Designing a minibinder against a Flavobacteriaceae TonB-dependent receptor

The starting design is an 88-residue minibinder: SDEKLAARAGRRPVSLKALLMTLDEFVAELSEVAGDDPAGRAFVEEIRAVPDEPNPEIDPSQMTRDQLRLFLEALRRGRRKMYERLAQ

Its target is a TonB-dependent receptor from Flavobacteriaceae, or possibly one domain of it: MKQLAILFFILFTTSAIAQDTGLIVGKILDKEMDNTPLPFANVSIKGTSNSVTSDISGMFLFENLKDGDYTLVCNFAGYETKEIKVHVDSYHPAEIKLSLEAFSLPITEVASAQNIDKKEI

Predicted structure:
Amino acid sequence: MKQLAILFFILFTTSAIAQDTGLIVGKILDKEMDNTPLPFANVSIKGTSNSVTSDISGMFLFENLKDGDYTLVCNFAGYETKEIKVHVDSYHPAEIKLSLEAFSLPITEVASAQNIDKKEI
Amino acid sequence: SDEKLAARAGRRPVSLKALLMTLDEFVAELSEVAGDDPAGRAFVEEIRAVPDEPNPEIDPSQMTRDQLRLFLEALRRGRRKMYERLAQ
């Protein structure tokens, strides 16, 4: 009976622990494609190993966050990295949108390769 | 802006997995962009030698301006193909 009482005590103490329920919901957009959703972009919380990838609708989710301020770092192949600060409140999901831009070379172009065409609108 | 300049100065390795591409598929796109130019073909062979690990990464920080131009166009082609595959 002592083992059962210890188990109940442990359950009561663990149920009193505050739980991390904060959410960040976001959407990544591709500025080069008229803000079409950008799938498979990596989004990470700066200073941590916590990262996610946007889905085919450009959506991402961080869950189980403590209340507080976070810096998100968004990366995609051939795009400039973007950072955004987000405040998380456990009672209200943080909702964000990020529009990523592709790398561009400086305007001083060198016409060095015949197989490279400039395609700008 | 100073933020844009800092981002370009600290360019990060590029993951081909994010484009749903194998290294071989990327090399094929890069070869088409490079064409018959000897310097471009040499660059293609440098990229082909990148380790083909589960998540191959290509570091643009040491590329010449001409190499970077070819590289960025190959990435643009890969991204276009990704969108086409997702639309099917």

The binder rests mainly on its helix 4. Arg65, Leu68, Arg69 and Leu72 gather around target Leu105, Arg79 meets target Asp30 and Tyr79, and Met82, Tyr83 and Leu86 cover the patch around target Pro39. Elsewhere, binder Arg11 touches target Phe103, while loop residues Val14, Leu19 and Leu20 lie along target Ala77, Phe76 and Phe40. All structures here are modelled, so every effect on binding is a prediction rather than a measurement.

Each mutant is made from the parent, meaning the best design so far. Mutations are always in the binder.

1. Problem: What do the loop mutations Arg12Leu and Pro13Lys do? Solution: Computed binding goes up sharply, and this mutant becomes the parent. Arg12 only grazes the target, whereas Leu12 settles against target Gly78 and Phe103. Lys13 reaches target Asn75, where proline makes no lasting contact. The binder shifts, giving up Val14's contact but bringing Leu5 and Arg8 onto target Phe103, with Arg8 also hydrogen-bonding to the backbone of target Ser104. Better burial of the phenylalanine ring may explain the pair's gain.

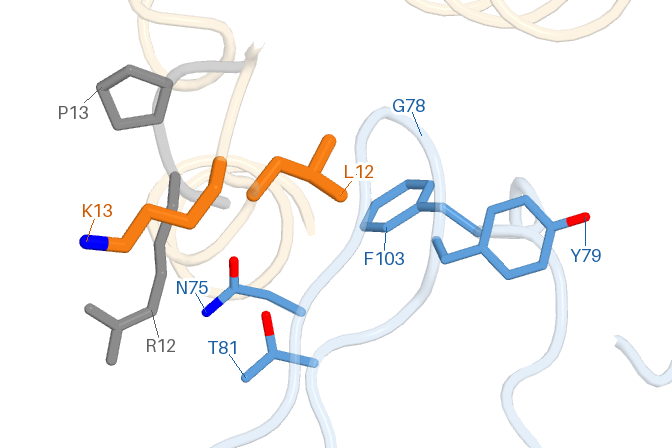
Arg12Leu and Pro13Lys, with old side chains gray, new ones orange, and target Asn75, Gly78, Tyr79, Thr81 and Phe103 blue. These views use one predicted model apiece and draw its polar contacts as dashes; the text goes by what most predictions agree on, which may be fewer bonds.

2. Problem: How do Leu5Ile and Arg8Phe in helix 1 fare? Solution: The mutant underperforms badly in silico. Phe8 still touches target Phe103 but cannot reproduce arginine's salt bridge to target Glu80 or its hydrogen bond to Ser104. Ile5 keeps target Leu105 and loses Phe103. In the shifted pose, binder Lys4 picks up target Glu80 and Phe103, but Leu12 and Lys13 lose their contacts.

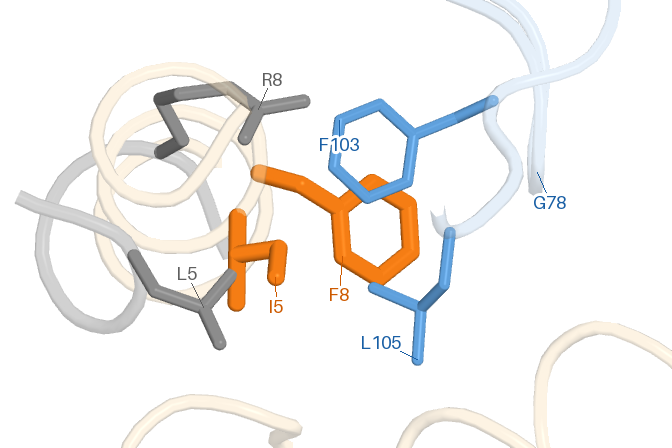
Arg8Phe and Leu5Ile near target Gly78, Phe103 and Leu105, with the old binder overlaid on the new pose.

3. Problem: What follows from Arg8Lys in helix 1 and Tyr83Ile in helix 4? Solution: The calculation strongly disfavors them and cannot place the binder reliably. Lysine keeps the charge but lacks arginine's broad hydrogen-bonding group, while isoleucine lacks the hydroxyl that Tyr83 can offer target Asp30. Either loss could matter.

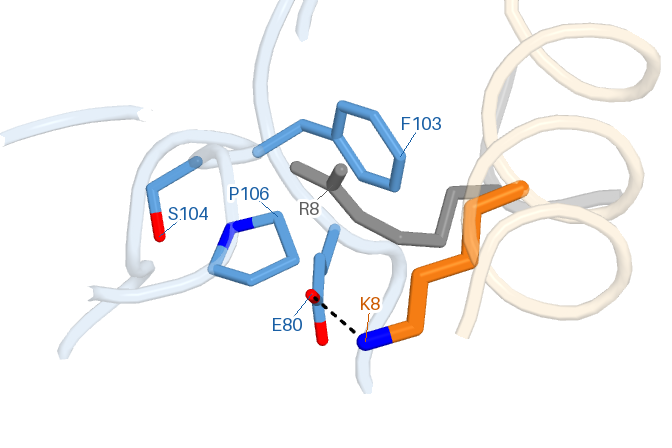
Arg8Lys beside target Glu80, Phe103, Ser104 and Pro106.

4. Problem: Helix 4 receives Leu68Val and Arg69Trp. What happens? Solution: The modelled interface deteriorates greatly. Leu68 spans target Phe103 and Leu105, but the shorter valine reaches only Leu105. Trp69 lies against Leu105 as arginine does, and binder Lys13 loses target Asn75. Thinner cover over Phe103 is one plausible cause.

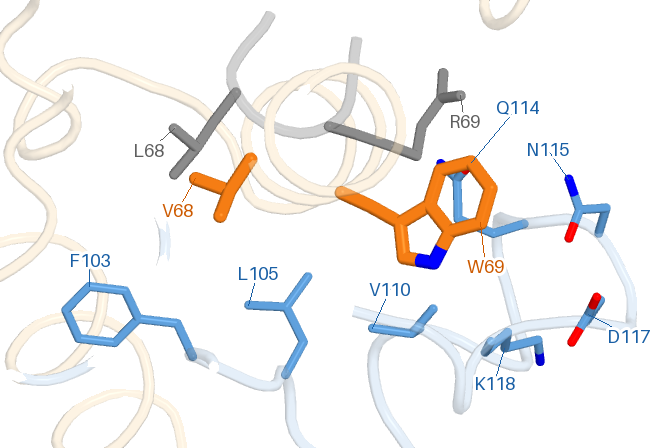
Arg69Trp and Leu68Val with target residues including Phe103, Leu105 and Val110.

5. Problem: How does the loop respond to Leu12Gly and Lys13Arg? Solution: The predicted effect is strongly negative. Neither new residue holds the target, so their predecessors' contacts with target Gly78, Phe103 and Asn75 vanish, as does Arg8's hydrogen bond to target Ser104. Binder Ala9 gains a backbone hydrogen bond to target Gly78 and touches Phe103, apparently too little compensation.

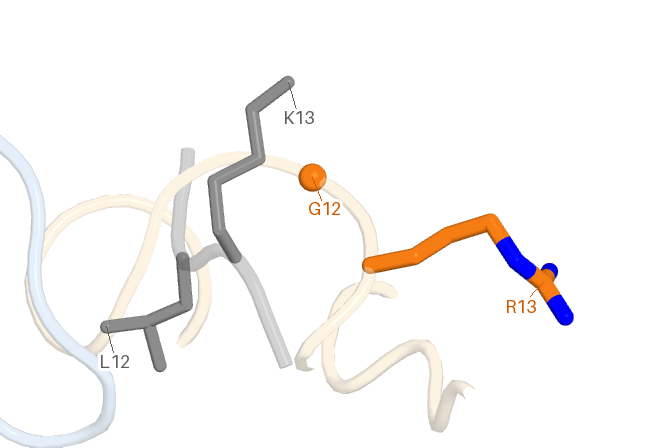
Lys13Arg and Leu12Gly, with the old binder overlaid on the new pose and no target residue near enough to draw.

6. Problem: What is the effect of Leu20Gly in a loop and Val27Ile in helix 2? Solution: The mutant outperforms the parent in silico and replaces it. Gly20 gives up leucine's contact with target Phe40, and position 27 has no stable contact before or after. The contacts do not explain this gain.

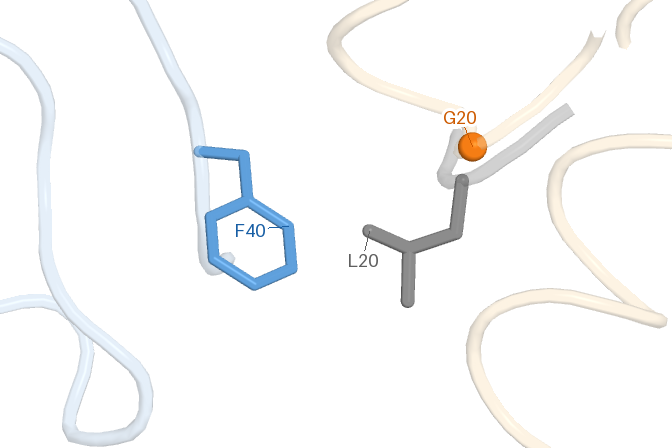
Leu20Gly beside target Phe40.

7. Problem: What if Ile27Val restores the helix 2 valine, alongside Ile58Val in a loop? Solution: Computed binding is essentially unchanged, and the parent stays. Neither position engages the target in either form. This hints that Leu20Gly matters more than Val27Ile in mutant 6, although Ile58Val clouds the comparison.

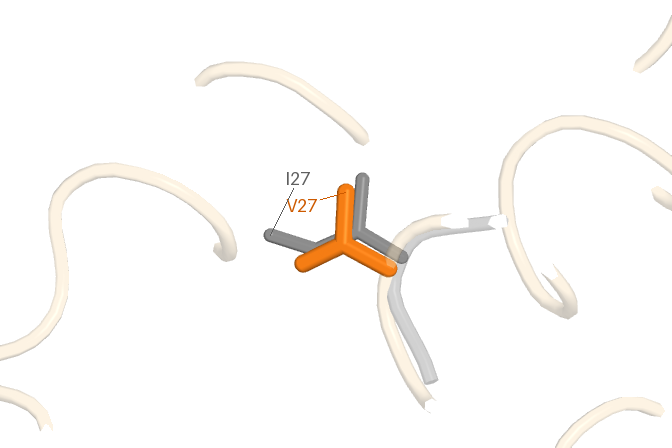
Ile27Val, with no target residue near enough to draw.

8. Problem: How do Leu19Phe in a loop and Leu68Met in helix 4 compare with the parent? Solution: Computed binding goes down steeply, with no dependable placement of the binder. In the parent, Leu19 fits against target Phe76 and Ala77, and Leu68 against target Phe103 and Leu105. Both replacements remain hydrophobic, suggesting that shape matters at one or both sites.

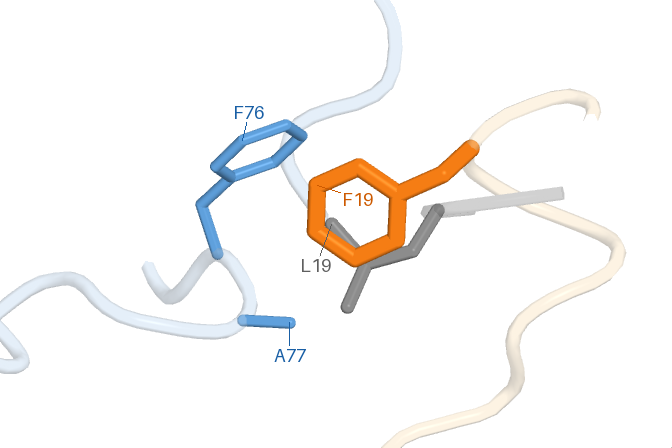
Leu19Phe beside target Phe76 and Ala77.

9. Problem: What happens when Leu19Phe is paired with Arg8Glu in helix 1? Solution: The pair is heavily disfavored by the calculation, and the binding geometry becomes uncertain. Glutamate would put a negative charge beside target Glu80, Arg8's salt-bridge partner. Repulsion is plausible, but Phe19 may also crowd target Phe76 and Ala77.

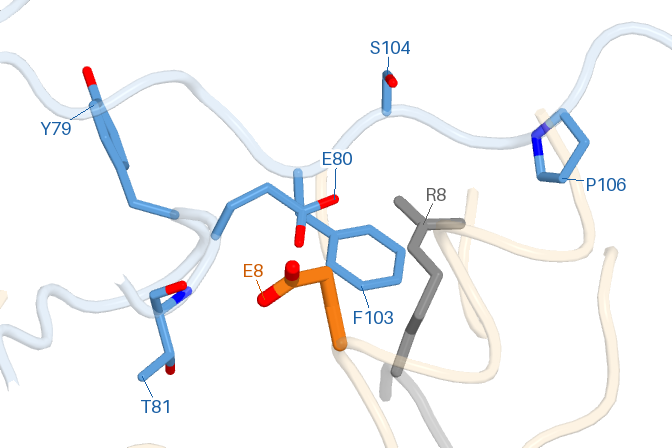
Arg8Glu overlaid on the parent's pose, near target Glu80, Phe103 and Ser104.

10. Problem: What comes of Arg8Ala in helix 1 with Tyr83Trp in helix 4? Solution: The mutant underperforms by a wide margin in silico and has no trustworthy pose. Alanine cannot supply Arg8's polar links. Tryptophan is bulkier than tyrosine and may fail to combine a hydrogen bond to target Asp30 with a fit against Met33 and Pro39.

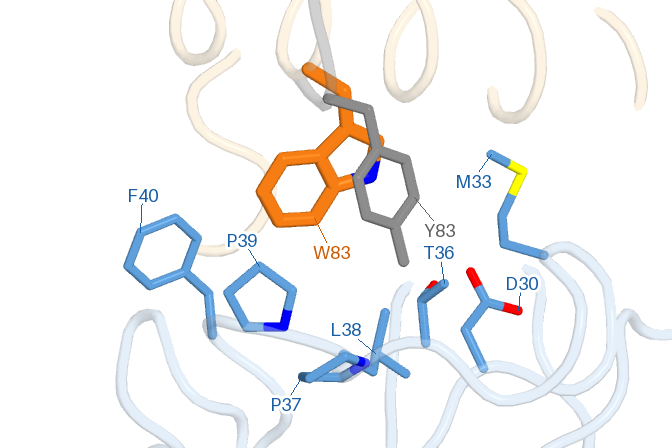
Tyr83Trp overlaid on the parent's pose, near target Asp30, Met33, Pro39 and Phe40.

11. Problem: What do Leu5Ile in helix 1, Lys13Trp in the loop and Leu86Trp in helix 4 do together? Solution: Their predicted effect is severely negative, leaving the new contacts unresolved. In the parent, Leu5 touches target Phe103, Leu105 and Pro106, Lys13 touches target Asn75, and Leu86 touches target Pro39 and Phe40. Large rings or altered branching may spoil these fits, but no single cause is isolated.

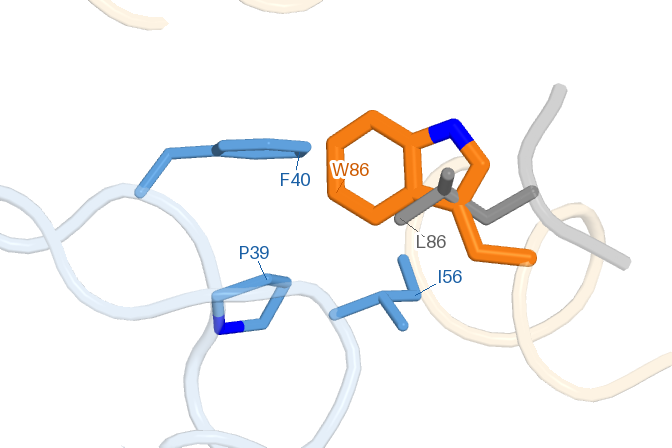
Leu86Trp beside target Pro39, Phe40 and Ile56.

12. Problem: How do Arg8Glu and Ala9Met in helix 1 fare with Ala18Ser in the loop? Solution: Computed binding falls far below the parent's, and no convincing complex emerges. Ala9 only brushes target Phe103, and Ala18 skims target Phe40 and Phe76. Charge reversal near target Glu80 is again a suspect, though the alanine replacements may contribute.

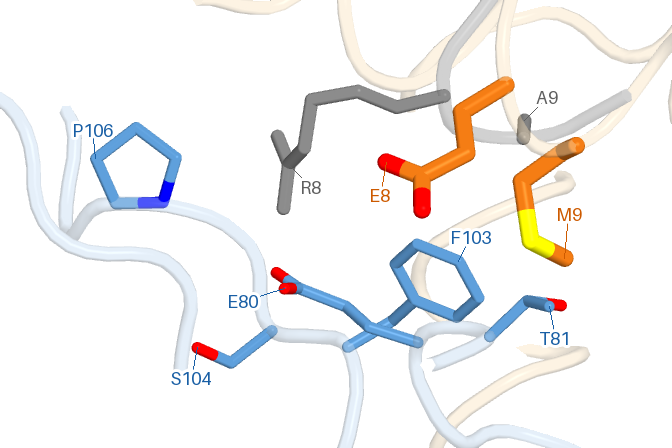
Arg8Glu and Ala9Met near target Glu80, Thr81, Phe103 and Ser104.

13. Problem: What results from combining Ile27Val and Ile58Val with the loop mutation Met63Tyr? Solution: The calculation favors this mutant, which becomes the parent. Since the first two mutations are neutral together in mutant 7, the gain points to Met63Tyr in this background. None of these positions steadily touches the target before or after, so the contacts offer no explanation.

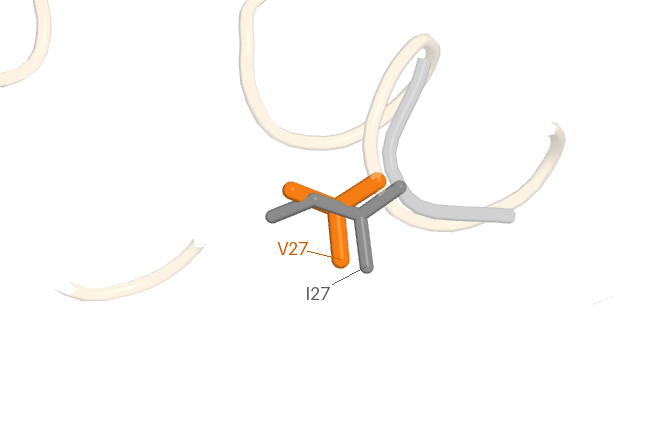
Ile27Val, with no target residue within drawing range.

14. Problem: What do Leu12Ile in the loop and Leu75Asn in helix 4 change? Solution: The modelled interface deteriorates markedly. Ile12 retains target Gly78 and Phe103. The binder's new Asn75 keeps leucine's contact with target Ala77, hydrogen-bonds to its backbone and touches Gly78, while binder Arg11 gains a salt bridge to target Glu80. However, Lys13 loses target Asn75 and Leu68 loses target Phe103. Those losses, or the cost of burying a polar amide, may outweigh the additions.

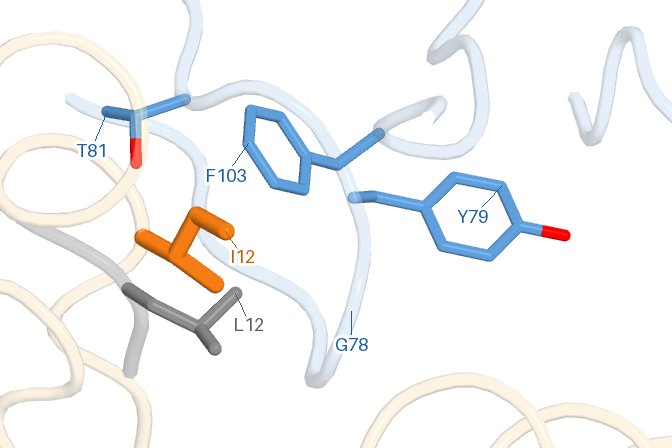
Leu12Ile beside target Gly78, Tyr79, Thr81 and Phe103.

15. Problem: What is the outcome of Arg8Thr in helix 1 and Arg79Phe in helix 4? Solution: The predicted effect is large and negative, and the binder's position is unclear. Threonine is short and uncharged, a poor match for target Glu80. Phenylalanine might lie against target Phe76 and Tyr79 as Arg79 does, but its side chain cannot replace the hydrogen bond to that tyrosine.

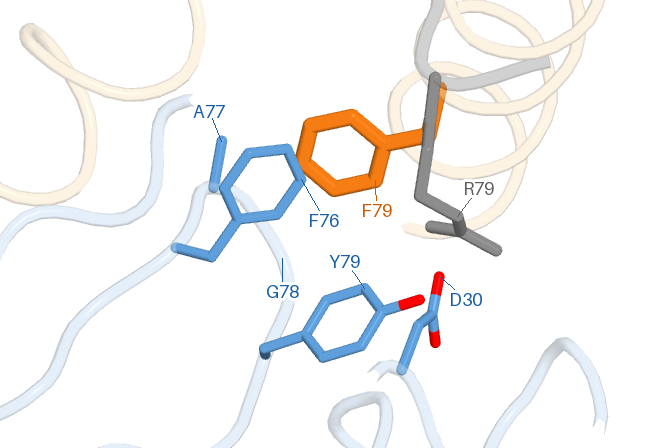
Arg79Phe overlaid on the parent's pose, near target Asp30, Phe76 and Tyr79.

16. Problem: How does the design take Ala9Met in helix 1 and Leu75His in helix 4? Solution: It underperforms severely in silico, without a credible docked arrangement. Methionine adds bulk where Ala9 just reaches target Phe103, and histidine puts a polar ring where Leu75 meets target Ala77. A preference for a nonpolar residue at binder position 75 would fit mutant 14 too.

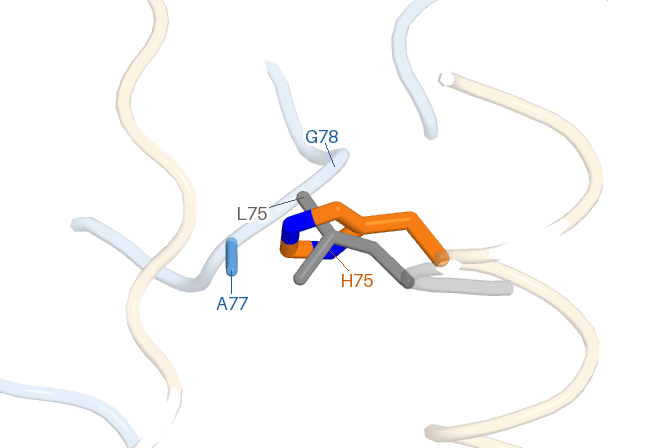
Leu75His beside target Ala77 and Gly78.

17. Problem: What do Arg65Phe, Arg79Asn and Leu86Val do along helix 4? Solution: Computed binding drops sharply, and the pose cannot be established. Phenylalanine cannot provide Arg65's hydrogen bond to the backbone of target Pro106. Asn79 may be too short to reach target Tyr79, and Val86 too small to span target Pro39, Phe40 and Ile56 as leucine does.

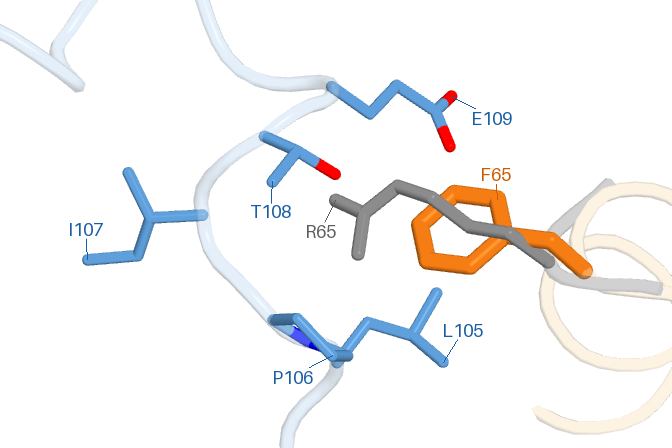
Arg65Phe near target Leu105, Pro106, Ile107 and Thr108.

The best design overall is mutant 13: SDEKLAARAGRLKVSLKALGMTLDEFVAELSEVAGDDPAGRAFVEEIRAVPDEPNPEVDPSQYTRDQLRLFLEALRRGRRKMYERLAQ

It carries Arg12Leu, Pro13Lys, Leu20Gly, Ile58Val and Met63Tyr, with position 27 back to valine. It far outperforms the starting design in silico, and its interface is predicted with confidence.

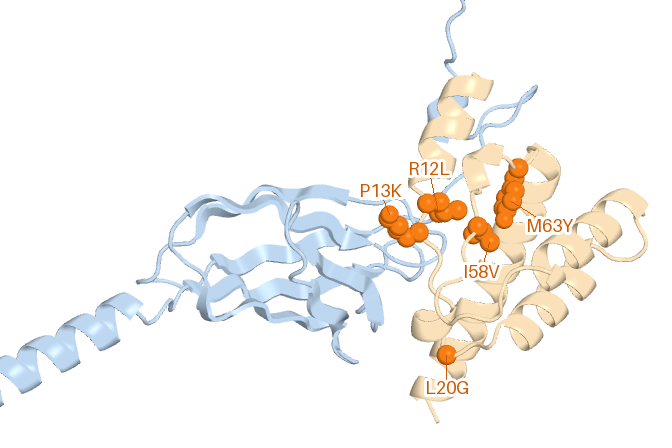
The final complex, with the target pale blue, the binder pale orange and side chains that differ from the start as orange spheres.

For this target, the predictions favor leucines over its nonpolar patches. Binder Leu5, Leu12, Leu68 and Leu72 enclose the region of target Phe103 and Leu105. Leu19 and Leu75 cover target Ala77, while Met82 and Leu86 cover target Pro39 and Phe40.

Around these patches, they favor long side chains with polar ends: Arg8 for target Glu80 and the Ser104 backbone, Lys13 against target Asn75, Arg65 for the target's Pro106 backbone, Arg79 for target Tyr79, and Tyr83 for target Asp30. Binder Gly20 and Tyr63 also belong to the favored design, despite making no steady contact.

The predictions argue against replacing Arg8, stripping hydrogen-bonding groups, or exchanging the leucines named above for aromatic, polar, shorter or differently branched residues. Because these mutations come in combinations, each preference is an inference rather than an isolated effect.